User: How does a small helical binder fit a surface where greasy side chains lie among charges of both signs? That is the problem at this site on a CoA-binding domain-containing protein, and the starting design is a 68-residue minibinder.

Target: MSAEFADQDVIRRLLNESRTWAFVGLGDNPAREVYDQARLMRQRGKRIIPVHPAAREVLGEKGYASLADVPDASEIDVVGVYRRAAHAGAAVDEAIAVGAKAVWLPLQVIDEAAARRARAAGLDVVMDRCPAVEWALRR

Starting binder: SEEERYKAEKREARERLVARARAGDERVKPALEFALRQLAEKMSEEELDSDQRRFRDEAKRVLAGEDQ

Folding the sequences together gives this model.
């Protein structure tokens, strides 16, 4: 795995300075890992935007079927890509298209080509890291 | 079904995580520790399924260095 997308200064900045996280893959099922990750970020004071085809309300937040449907999508600080690796690239490309500021591919979600496209488009990129673990490591 | 697919993907992800740690990838060991803590906080012994119990036991062995 390349350390190229695990820059410690980038990770620290995204965890500490971000205000808004969109979670692609976040539905209303509390048994899913993405639900716990979103709940933890919400507890840390972040605004959470659920993005899932069902577009259901999650954790008290209005959900959207896609990033393109989010009215203020260009203000998203971090897009968490909670999709299988085979589908991660499409989600990253959508994050680029809406002008989000960063993408975060969680632990074991790896698409190096998509990560390079996002960086080339000017986004910060973290890949193959768990946000909750990285947060805990810095406390 | 979607639920069965998710369970299978989760089991495979846990197996890969343990395998990466057993192969010496020190960067995933904190993720194993976090996963163990989450299981212990959210589930009683009676609630764990066999995949979760196997993961718990294997992760504990790897973190203790018993596979080295």

Reply: It has to cover nonpolar surface while leaving the nearby charges with partners or access to water. Every structure here is computed, and every verdict on binding comes from a prediction, not a measurement. Each round compares one swap with the reference, meaning the best design so far.

User: What does A31K do, in the binder's second helix?

Reply: It is predicted to weaken binding. Binder A31 only grazes target L107 and V133. The variant has no reliable pose, so the lysine's contacts are unknown, but a long, charged side chain plausibly fits poorly beside those nonpolar residues. Alanine stays.

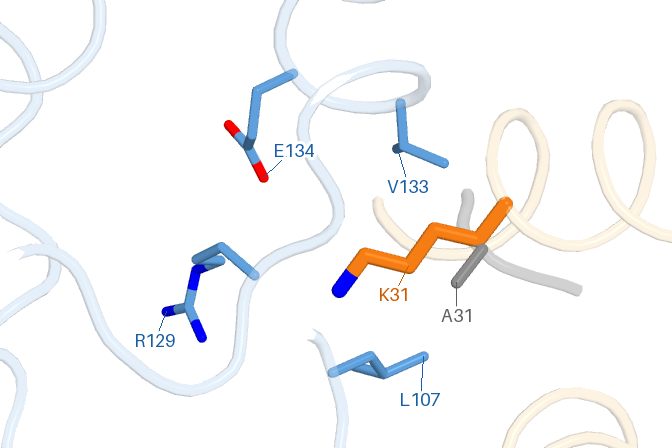
Binder swap A31K with target L107, R129, V133 and E134, showing the old side chain in gray, the new in orange and target residues in blue. Dashes in these pictures mark polar contacts in a single prediction; a bond that most other predictions lack is treated as absent in the text.

User: And K10R, in the first helix?

Reply: The calculation disfavors it. In the starting model, binder K10 makes only glancing contact with target E33. Arginine keeps the positive charge in a broader, flatter group, but the variant cannot be placed with confidence, and the contacts do not explain the loss.

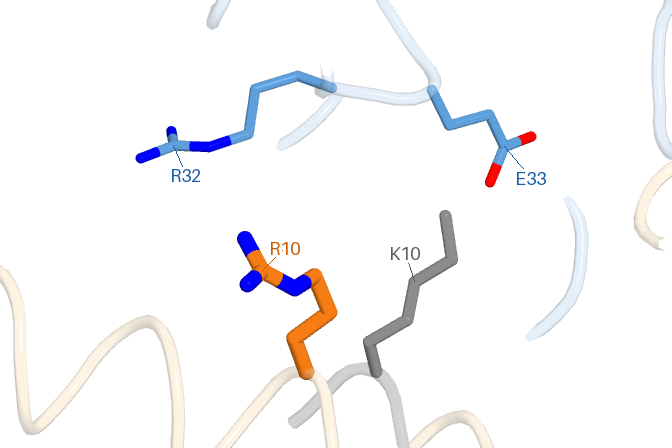
Binder swap K10R with target R32 and E33.

User: What about E3I, near the start of that helix?

Reply: It is predicted to bind far worse. Binder E3 forms a salt bridge with R32, in a target loop. The isoleucine variant has no dependable pose, though a hydrocarbon side chain cannot replace that charge pairing, which is the likely cost. The starting design remains the reference.

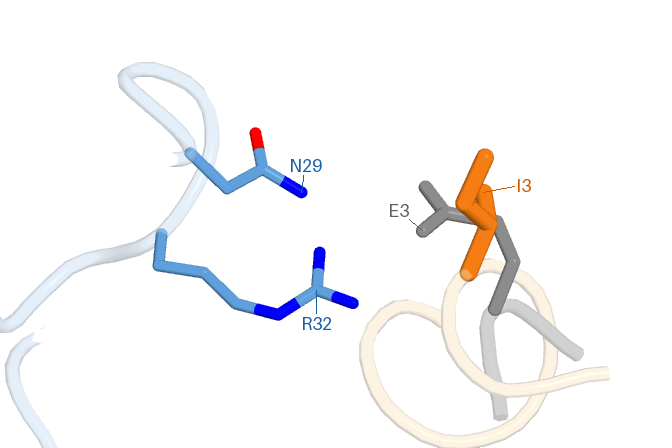
Binder swap E3I, laid onto the earlier design's pose, with target N29 and R32.

User: How does R27Y fare, in the second helix?

Reply: It is predicted to strengthen binding greatly, and it becomes the reference. Binder R27 lies against target R129, putting two positive charges together. Tyrosine keeps contact with R129, also rests against target L107 and E134, and hydrogen bonds to E134. The gain probably combines relief from repulsion with a ring that suits mixed surroundings, offering a flat face for packing and a hydroxyl for a polar partner.

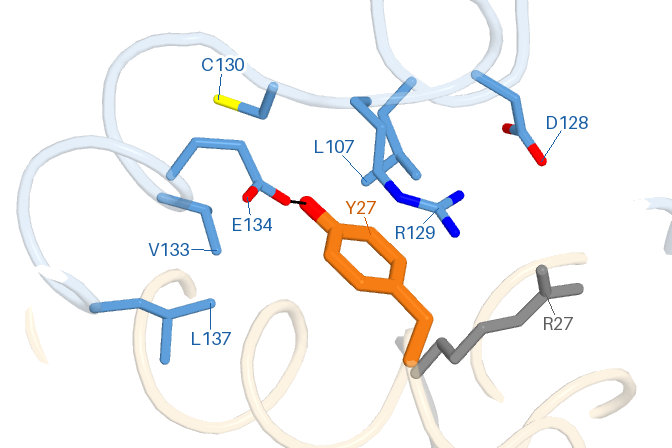
Binder swap R27Y with target residues including L107, R129 and E134.

User: What happens with Y6K, in the first helix?

Reply: The calculation strongly disfavors it. Binder Y6 lies against target R32 and hydrogen bonds to the backbone of target E33. Lysine makes neither contact and brings a positive charge close to R32. A salt bridge that binder K10 makes with target E33 in the reference also disappears. Both lost contacts and repulsion may contribute.

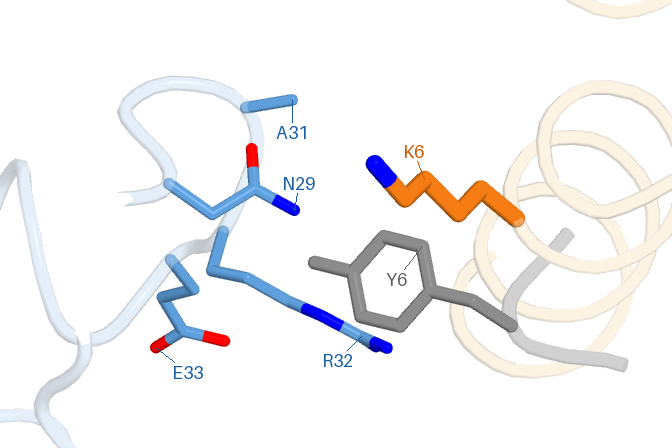
Binder swap Y6K with target N29, A31, R32 and E33.

User: And the opposite charge, Y6D?

Reply: Predicted binding is much weaker. The binder adopts a different pose, in which D6 is no longer in contact with target R32 and E33. It instead forms a salt bridge with target R129, hydrogen bonds to S2, touches A3 and sits near the like-charged D128. These contacts belong to another arrangement, which suggests that a short acid cannot hold the original one as tyrosine does.

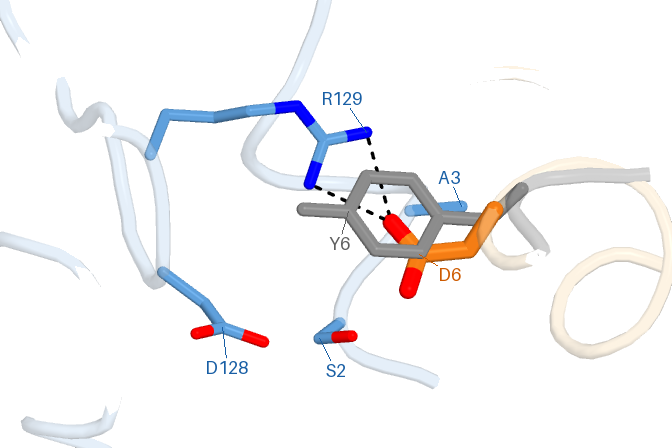
Binder swap Y6D, with the old binder laid onto the new pose, beside target S2, A3, D128 and R129.

User: What does E9L do, about a turn farther along?

Reply: It is predicted to weaken binding sharply. Binder E9 both rests against target R84 and forms a salt bridge with it. No trustworthy pose emerges for the variant. Leucine could offer packing but no counter-charge, so the acid is probably what matters, and E9 stays.

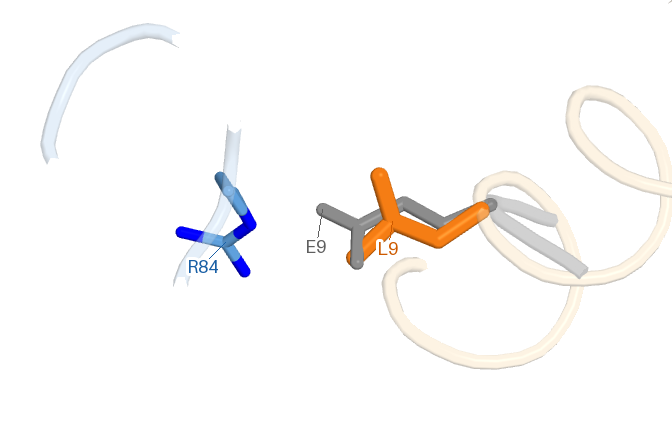
Binder swap E9L, laid onto the earlier design's pose, with target R84.

User: How about Y6R?

Reply: It is heavily disfavored by the calculation. Like tyrosine, arginine lies against target R32, but it brings a like charge and lacks the hydrogen bond to the E33 backbone. The pose shifts, binder K10 loses its salt bridge with target E33, and binder F34 loses contact with target A136. Touching R32 is apparently not enough.

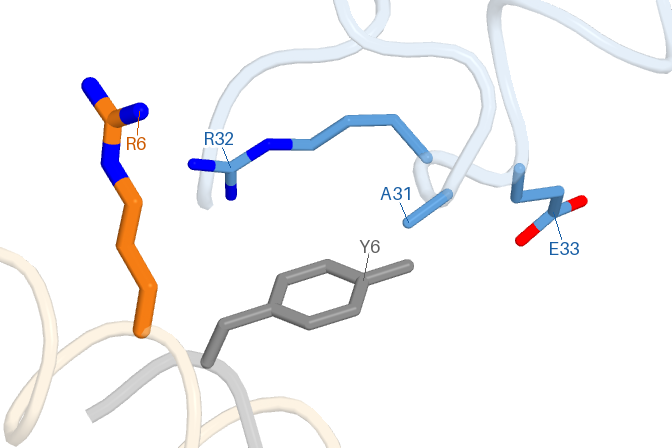
Binder swap Y6R with target A31, R32 and E33.

User: What comes of F34Y, in the second helix?

Reply: It is predicted to bind better, so the reference now carries R27Y+F34Y. Both rings cover A132, V133 and A136, a nonpolar patch on a target helix. The added hydroxyl might suit a partly exposed edge of the interface, but the contacts are the same and do not explain the gain.

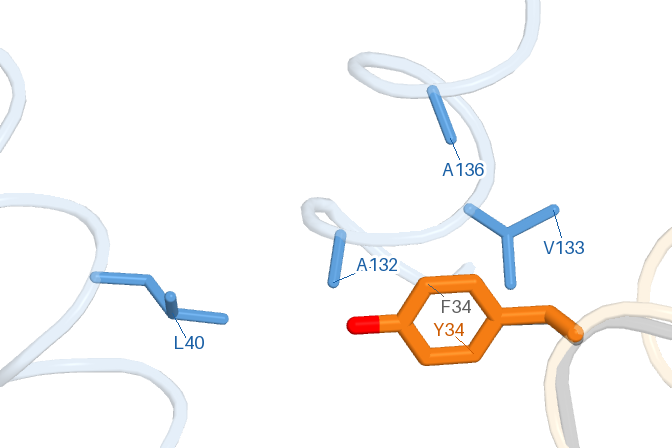
Binder swap F34Y with target L40, A132, V133 and A136.

User: With that reference, what does Y6K do?

Reply: It is predicted to bind far worse. Here lysine does lie against target R32, but the like charges remain close and the bond to the E33 backbone is missing. Binder Y27 gains contact with target A3, while three links vanish: the salt bridges from binder E3 to target R32 and from binder E9 to target R84, and the hydrogen bond from binder L17's backbone to target Q108. The disturbance seems to spread along the first helix.

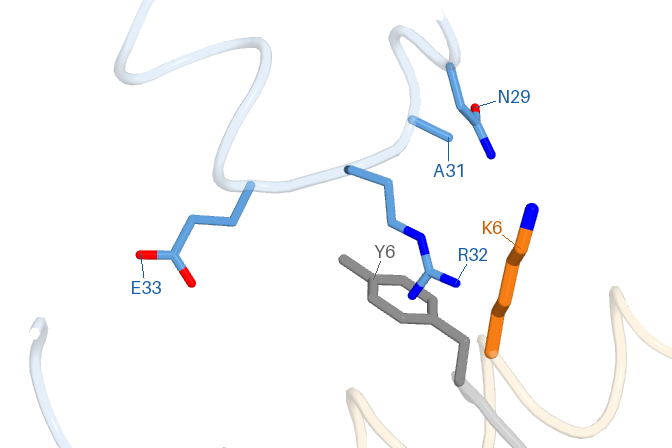
Binder swap Y6K beside target N29, A31, R32 and E33.

User: And Y6R on the same background?

Reply: The calculation disfavors it by a wide margin. This time there is no credible pose to compare with tyrosine's contacts at target R32 and E33. Having Y34 in the second helix does not appear to make the binder tolerant of arginine here.

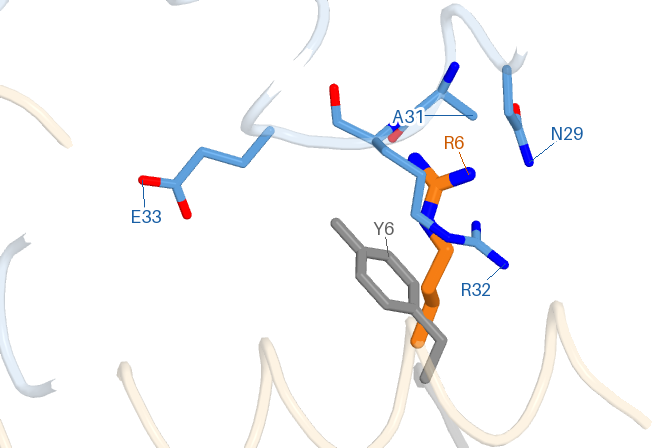
Binder swap Y6R, laid onto the earlier design's pose, with target N29, A31, R32 and E33.

User: What about a neutral side chain, Y6Q?

Reply: It is predicted to weaken binding greatly. Glutamine keeps contact with target R32 but lacks the hydrogen bond to the E33 backbone. Binder E3 loses its salt bridge with R32, and binder Y27 no longer packs against target L107 and E134. Since glutamine is uncharged, repulsion cannot be the whole explanation at position 6. Every replacement lacks the aromatic ring, and none is seen to make the backbone bond, so one or both of these probably matter.

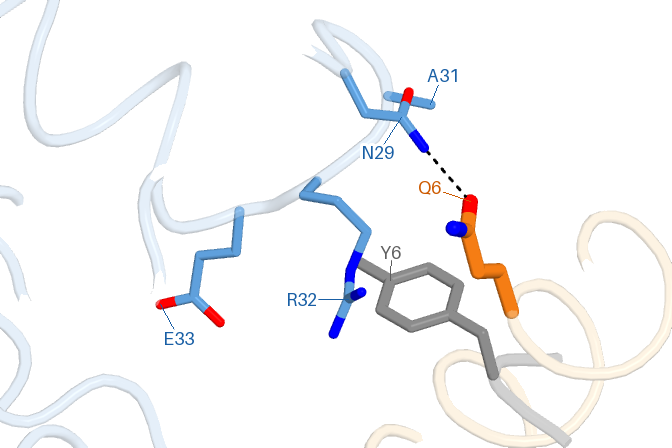
Binder swap Y6Q with target N29, A31, R32 and E33.

User: How does P30L fare, in the second helix?

Reply: The calculation favors it, and it joins R27Y+F34Y in the reference. Proline and leucine both touch target L137, so no new partner accounts for the gain. Leucine may fit that nonpolar neighbor more fully. It also has the backbone NH that proline lacks, which could steady the binder's helix.

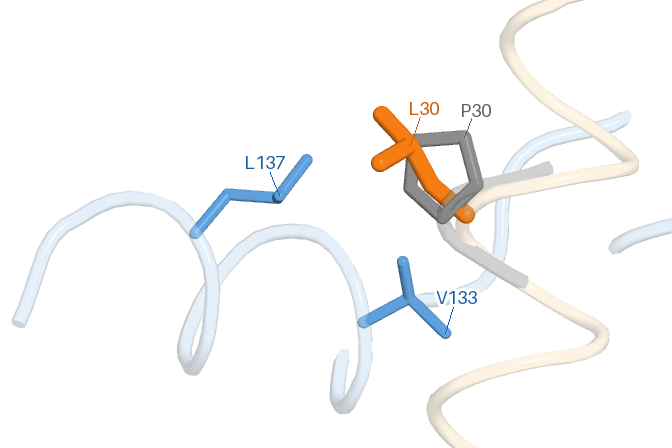
Binder swap P30L with target V133 and L137.

User: What is the result of Y27E?

Reply: It is predicted to bind much worse. In this reference, binder Y27 nestles against target L107, R129, V133 and E134, and hydrogen bonds to E134 and the backbone of C130. Glutamate might seem a natural partner for R129, but the binder takes a different pose, with E27 touching target L40 and pairing with R44. Simply removing the positive charge at position 27 therefore seems insufficient, and an acid may be unwelcome beside target E134.

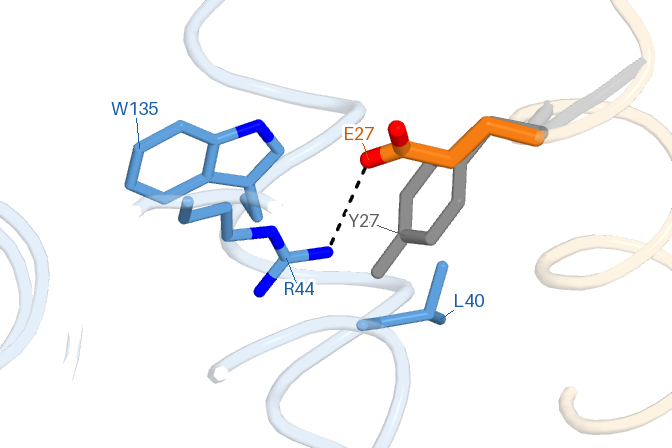
Binder swap Y27E, with the old binder laid onto the new pose, beside target L40, R44 and W135.

User: And Y27W?

Reply: It is strongly disfavored by the calculation. Tryptophan still lies against target R129, V133 and E134, but loses L107 and both of tyrosine's hydrogen bonds. Target Q108 also trades its bond with binder L17's backbone for one with binder R20. The site seems to select tyrosine's shape and hydroxyl, which a larger aromatic group does not reproduce.

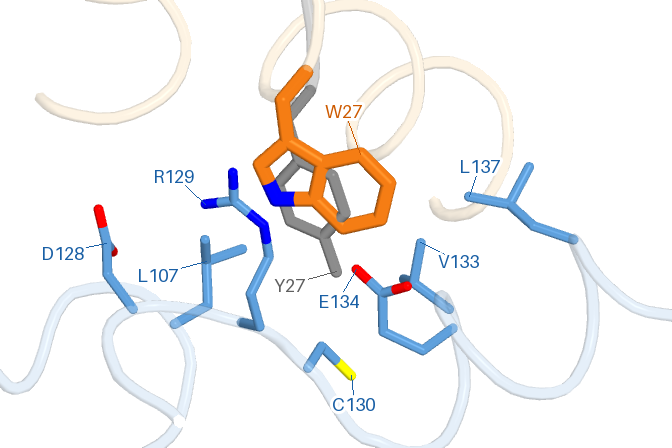
Binder swap Y27W with target residues including L107, R129, C130, V133 and E134.

User: What does Y34A do?

Reply: It is predicted to weaken binding, so Y34 stays. Where the binder's ring spans target A132, V133 and A136, alanine just brushes V133. A methyl group is probably too short to cover this patch.

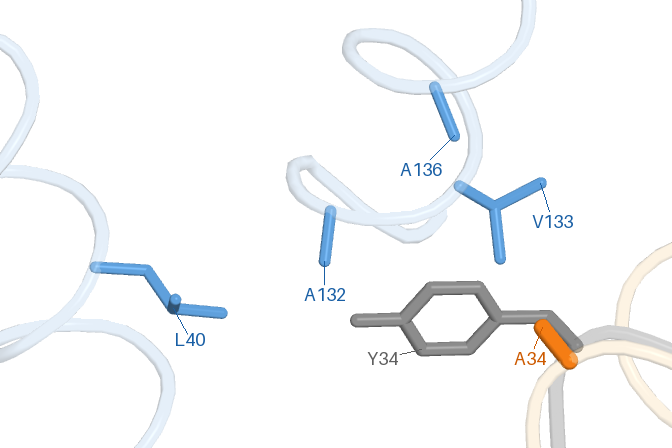
Binder swap Y34A with target L40, A132, V133 and A136.

User: Which design ranks highest overall?

Reply: The one carrying R27Y+P30L+F34Y. It is predicted to bind far better than the start, and its interface is modelled with confidence.

Final binder: SEEERYKAEKREARERLVARARAGDEYVKLALEYALRQLAEKMSEEELDSDQRRFRDEAKRVLAGEDQ

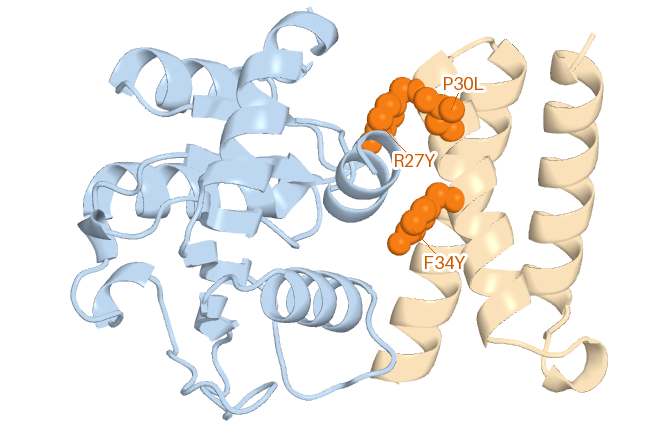
The whole final complex, with the target in pale blue, the binder in pale orange and the side chains that differ from the start as orange spheres.

User: So what does this target want from a binder?

Reply: Along the binder's first helix, the predictions favor acids at positions 3 and 9, facing target R32 and R84, and lysine over arginine at 10, facing target E33. They strongly favor tyrosine at 6, where it rests on R32 and bonds to the E33 backbone. The model also has binder A13 and L17 bonding through their backbones to target Q108, and binder R20 and K42 pairing with target D128 and D36, though no round tests these positions.

Along the second helix, they favor tyrosine at 27 for packing and hydrogen bonds around target R129 and E134, leucine at 30 against target L137, a small alanine at 31, and a ring at 34, preferably tyrosine, over target A132, V133 and A136.

They disfavor trading either of those acids for a hydrocarbon, putting lysine at 31, shrinking 34 to alanine, and placing a charge of either sign at 6 or 27. Even neutral glutamine at 6 and aromatic tryptophan at 27 are predicted to bind far worse, which suggests that both sites want packing and hydrogen bonding from the same side chain.